# Side-chain swaps in a minibinder against a plant leucine-rich repeat protein

The target is a protein from Pentapetalae, possibly a single domain of it, annotated as containing a plant-type leucine-rich repeat N-terminal domain. The site lies near its N-terminus, across a long loop and the helical stretches that follow.

Target sequence: MTEDTNSFCLPKPGDCSPRVTTLLSISRSFGYPVKLAQNWKGNDPCTDWLGITCSNGNISVVNFAKMDLNGTISPDFSSLKSLQRLILANNNLIGTIPQELITLPALTELDVSNNKLYGKVPSFRDNVVINTNGNLDIGKDNSELTPEEEILKGHLVQQIWLHQILLLLAEKLLVE

Starting binder, 66 residues: GVFVIPVPKELKNEFVRKAYELAKKRGYKEVRMAYDPKVPKILFVVFEDDAEEFRKALEKILKELQ

All structures and changes in binding described here are computed predictions, not measurements. Each variant is made from, and compared with, the best design so far, called the reference.

## K24F + F47M

K24F + F47M is predicted to be harmful. In the reference, the binder's helical Lys24 rests against target Met1, and its loop residue Phe47 against target Val34 and Gln38. The variant has no reliable pose, and neither swap can be singled out.

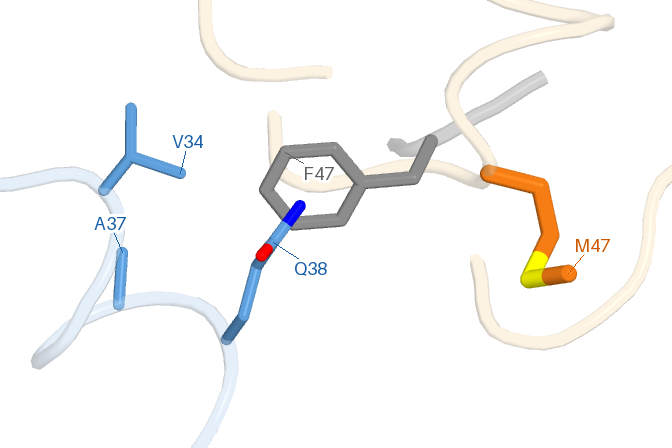
F47M beside target Val34, Ala37 and Gln38, with the old side chain gray, the new one orange and target residues blue. These views use one predicted model apiece and draw its polar contacts as dashes; only those that persist from model to model count as bonds in the text.

## E30A + D36Y

E30A + D36Y ranks lower. The binder's Glu30, in a loop, and Asp36, on its second strand, form salt bridges with target Lys41 and Arg28, respectively. Removing both charges plausibly costs binding, though the new pose is too uncertain to interpret.

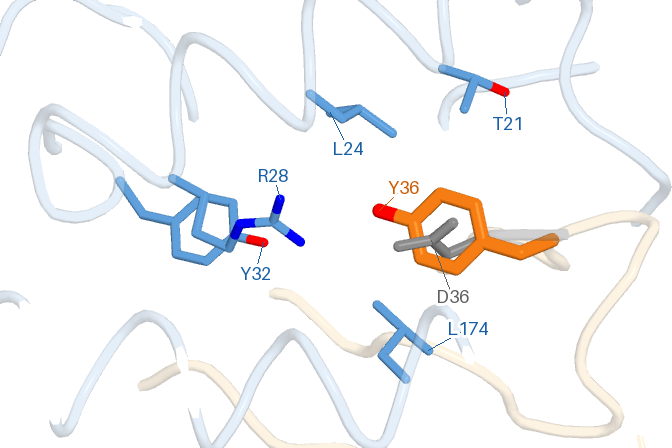
D36Y with target Leu24, Arg28 and Tyr32.

## K29R

K29R is predicted to be harmless, with no gain either. The binder's loop residue Lys29 has no persistent partner, and arginine only grazes target Asn6. The reference stays.

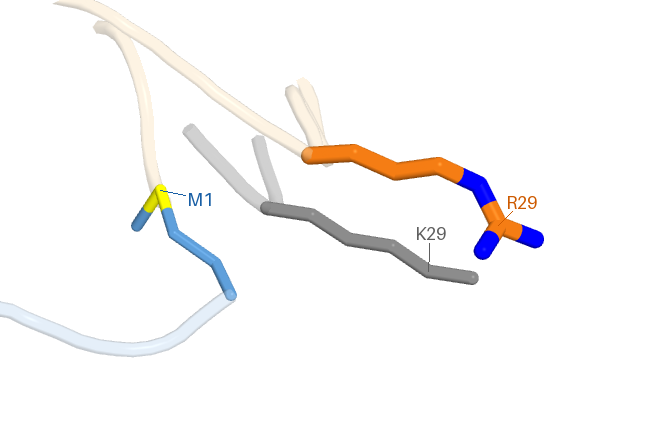
K29R with target Met1.

## A34Y

A34Y comes out behind in the prediction. Ala34, on the binder's second strand, lies against target Phe8. A tyrosine ring may not fit there, but no dependable pose emerges to show it.

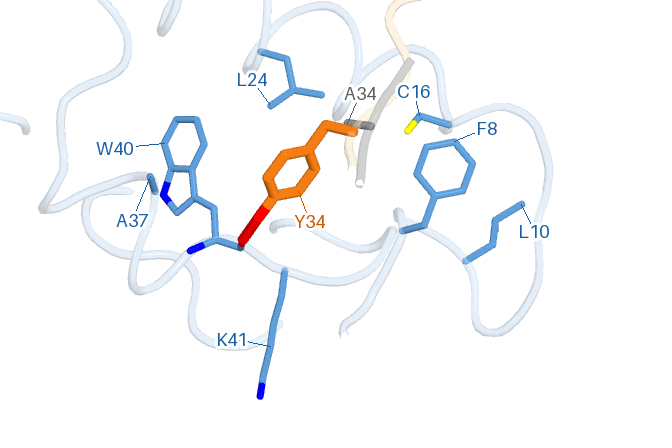
A34Y among target Phe8, Leu10, Leu24 and Trp40.

## R32M

With R32M, predicted affinity is much lower. Arg32, on the same binder strand, lies along target Phe8 and Lys41 and hydrogen-bonds to the backbone of target Ala37, Gln38 and Trp40. Methionine's side chain cannot donate such bonds, a likely reason for the drop, although its placement is uncertain.

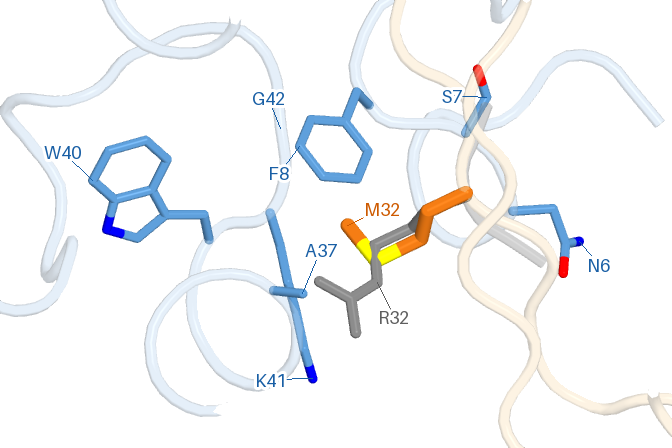
R32M, laid onto the earlier design's pose, with target Phe8, Ala37, Trp40 and Lys41.

## Y35W

Y35W ranks level with the reference and is not kept. Tyr35, on the binder's second strand, only brushes target Leu10 and Asp15, and tryptophan finds no lasting partner. The binder shifts, parting its Val2 from target Tyr32 and its Phe47 from target Val34, at no evident cost.

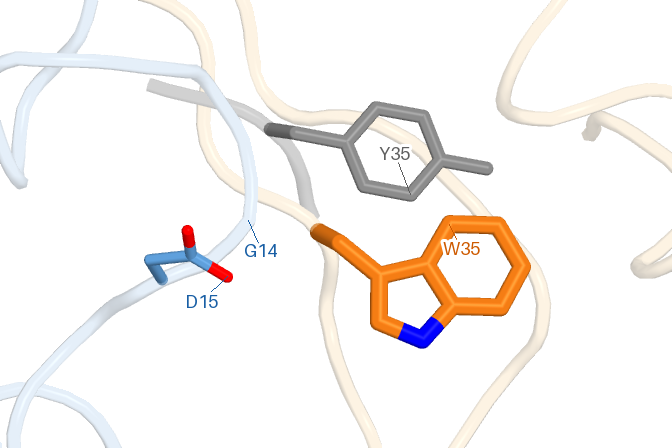
Y35W near target Gly14 and Asp15.

## N13D + R32Q

N13D + R32Q scores below the reference. Asn13, in the binder's first helix, has no regular target contact, so suspicion falls on losing Arg32: glutamine is shorter and uncharged, and may not reach the target backbone. With paired swaps and no trustworthy pose, that remains an inference.

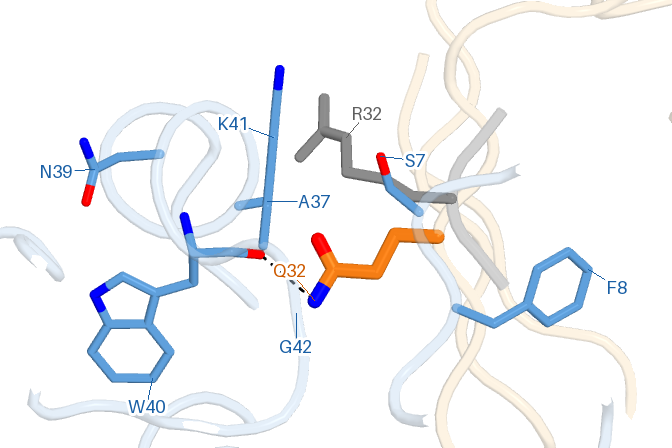
R32Q with target Phe8, Ala37, Trp40 and Lys41.

## K41Q

K41Q is predicted to be helpful. Lys41, on the binder's third strand, puts a positive charge close to target Arg28. Glutamine removes that likely repulsion and hydrogen-bonds to target Tyr32, while binder Tyr20 gains contact with target Pro11. This variant becomes the reference.

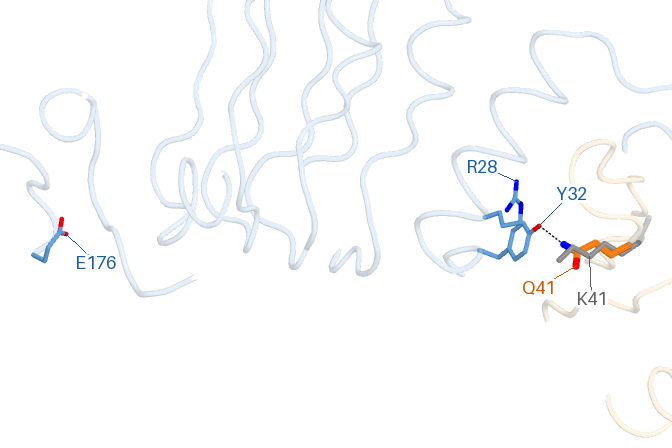
K41Q with target Arg28 and Tyr32.

## D36E

D36E comes out far ahead in the prediction. Like the aspartate, binder Glu36 forms a salt bridge with target Arg28, but it also lies against target Tyr32 and hydrogen-bonds to it. The extra methylene seems to let one side chain serve both partners. Binder Leu43 now meets target Leu24, while binder Lys38 loses its salt bridge with target Asp76. D36E joins K41Q in the reference.

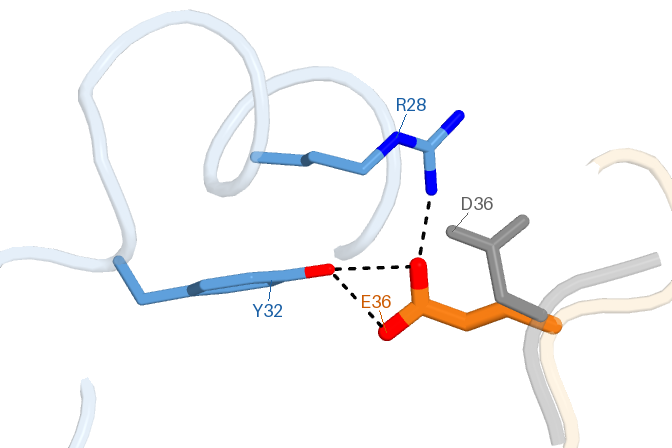
D36E with target Arg28 and Tyr32.

## A34S

A34S ranks much lower. Binder Ser34 still touches target Phe8, as alanine does, but binder Leu43 loses target Leu24. The contacts hardly explain so large a fall; perhaps a hydroxyl is costly to bury beside the aromatic ring.

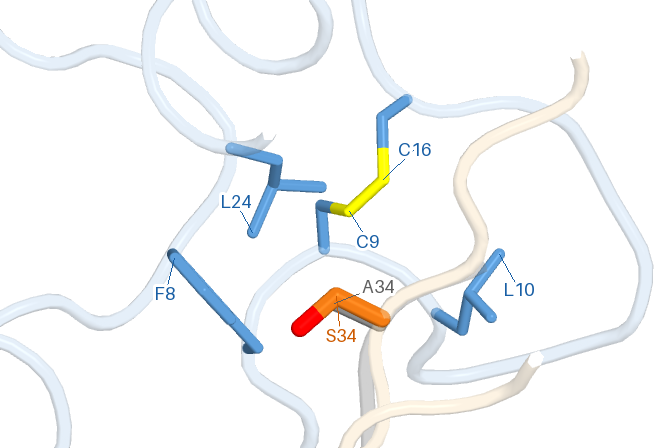
A34S, with the old binder laid onto the new pose, near target Phe8, Leu10 and Leu24.

## P40E

P40E leaves predicted affinity about unchanged. Neither proline nor glutamate at this binder loop position engages the target consistently, and the swap is dropped.

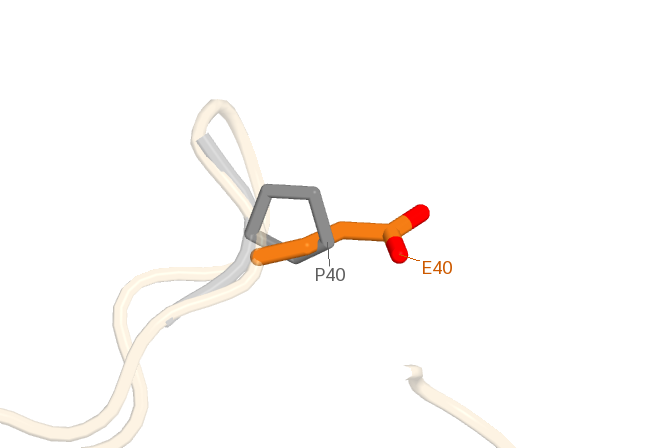
P40E, with no target residue close enough to be drawn.

## V16A + K38E

V16A + K38E scores far below the reference. Val16, in the binder's first helix, touches target Leu10, whereas alanine meets target Pro13 in a shifted pose. Binder loop position 38 has no stable partner as lysine or glutamate. The binder's Tyr20 and Tyr35 pick up target Pro13 and Gly14, respectively, but its Leu43 leaves target Leu24 and its Arg32 approaches the like charge of target Lys41. Either swap could be responsible.

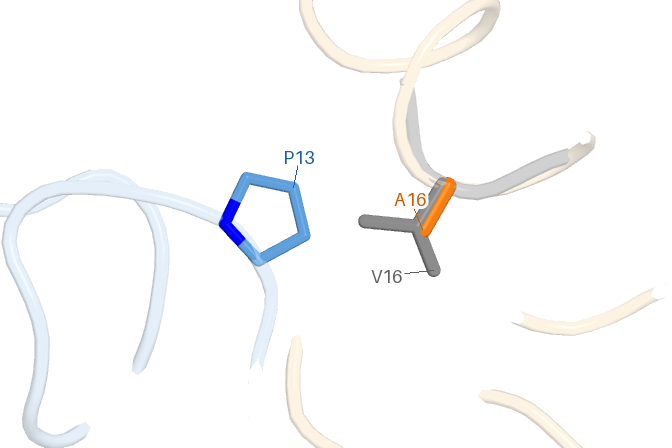
V16A, with the old binder laid onto the new pose, near target Pro13.

## R32L

R32L is predicted to be very harmful. Binder Leu32 keeps arginine's contacts with target Phe8 and Lys41, but not its hydrogen bonds to the backbone of target Ala37 and Trp40. Target Ser7 is lost too, and target Leu24 trades binder Leu43 for Glu36. Together with methionine and glutamine, this suggests that packing cannot replace arginine's long reach and charged, hydrogen-bonding tip.

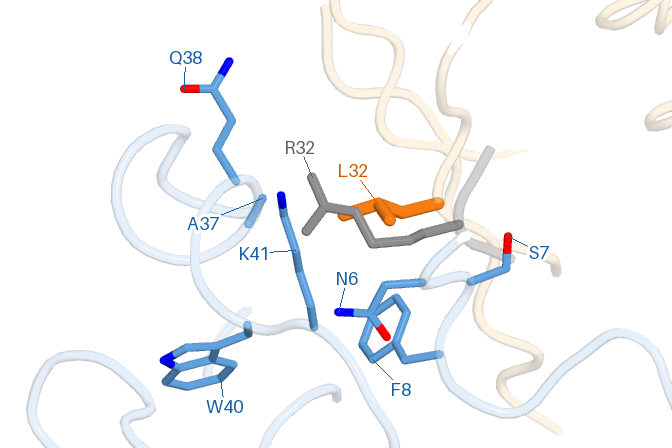
R32L with target Phe8, Ala37, Trp40 and Lys41.

## V16I + K38L

V16I + K38L comes out behind in the prediction. Binder Ile16 fails to hold valine's contact with target Leu10, and binder Leu38, like the lysine, stays unengaged. The lost packing may matter, but the swaps cannot be separated.

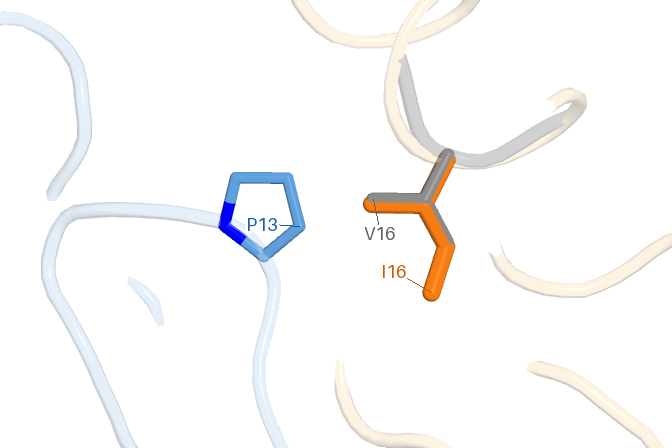
V16I, with the old binder laid onto the new pose, near target Pro13.

## V16A + E64K

With V16A + E64K, predicted affinity is higher. Where valine touches target Leu10, binder Ala16 reaches both Leu10 and Pro11, and binder Met33 also settles against that proline. Position 64, in the binder's second helix, has no steady partner before or after.

A smaller side chain may let the target loop nestle closer. Yet V16A fares badly alongside K38E, so its companion matters, and alanine cannot take sole credit. Both swaps enter the reference.

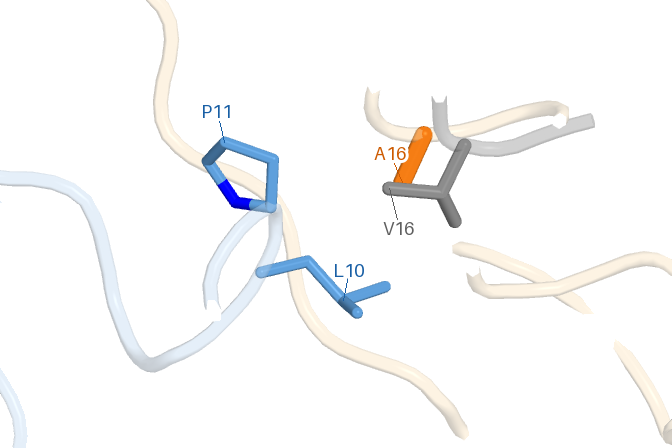
V16A with target Leu10 and Pro11.

## A34R

A34R ranks far lower. Binder Arg34 meets target Leu24 instead of Phe8, and the pose moves. Binder Phe47 regains target Val34, but the binder's Lys12 loses its salt bridge with target Asp15, its Ala16 leaves target Pro11, and its Met33 loses a backbone hydrogen bond with target Leu10. Given tyrosine and serine as well, this spot appears to need something both small and nonpolar.

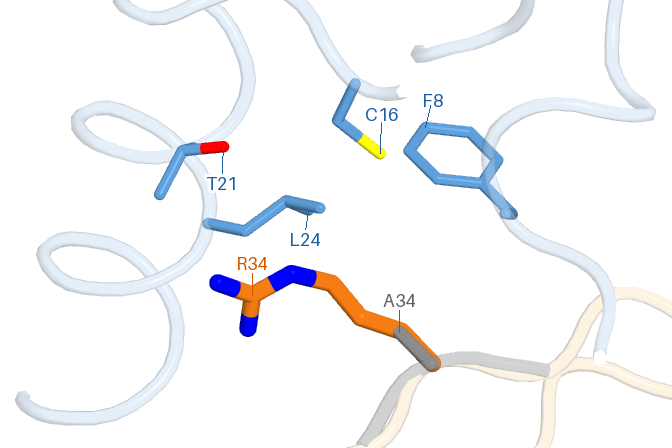
A34R, with the old binder laid onto the new pose, near target Phe8, Thr21 and Leu24.

## A16L

A16L scores below the reference. Binder Leu16 touches target Pro13 instead of Leu10 and Pro11, and binder Tyr20 exchanges target Pro11 for Asn6. The backbone of binder Met33 now pairs with target Phe8 rather than Cys9 and Leu10. The added bulk probably displaces the target loop, and alanine stays.

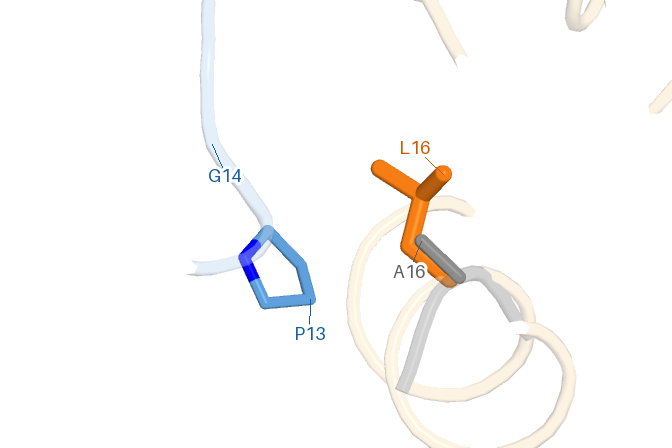
A16L near target Pro13 and Gly14.

## The best design and what the target wants

The best design carries V16A + D36E + K41Q + E64K. Its predicted affinity is much higher than the starting binder's, and its interface is modelled with confidence.

Final sequence: GVFVIPVPKELKNEFARKAYELAKKRGYKEVRMAYEPKVPQILFVVFEDDAEEFRKALEKILKKLQ

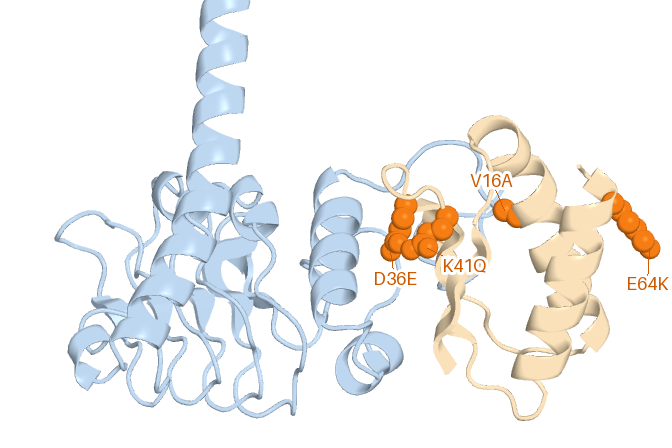
The final complex, with the target pale blue, the binder pale orange and side chains that differ from the start as orange spheres.

The predictions favor a binder whose second strand carries the interface. On that strand they want arginine at 32, reaching the backbone of target Ala37 and Trp40, and alanine at 34 against target Phe8. Between them, binder Met33 pairs its backbone with target Cys9 and Leu10. Facing target Arg28 and Tyr32, they favor glutamate at binder position 36 and neutral, polar glutamine at 41.

Alanine at binder position 16 suits target Leu10 and Pro11, at least alongside Lys64. The binder's Leu43, Val45 and Phe47 supply further nonpolar packing, and its Lys12 and Glu30 form salt bridges with target Asp15 and Lys41, though none of these is tested alone. Binder positions 29, 35 and 40 tolerate the swaps tried.

The predictions argue against replacing binder Arg32, putting bulk or polarity at binder position 34, enlarging binder position 16, or placing a positive charge beside target Arg28.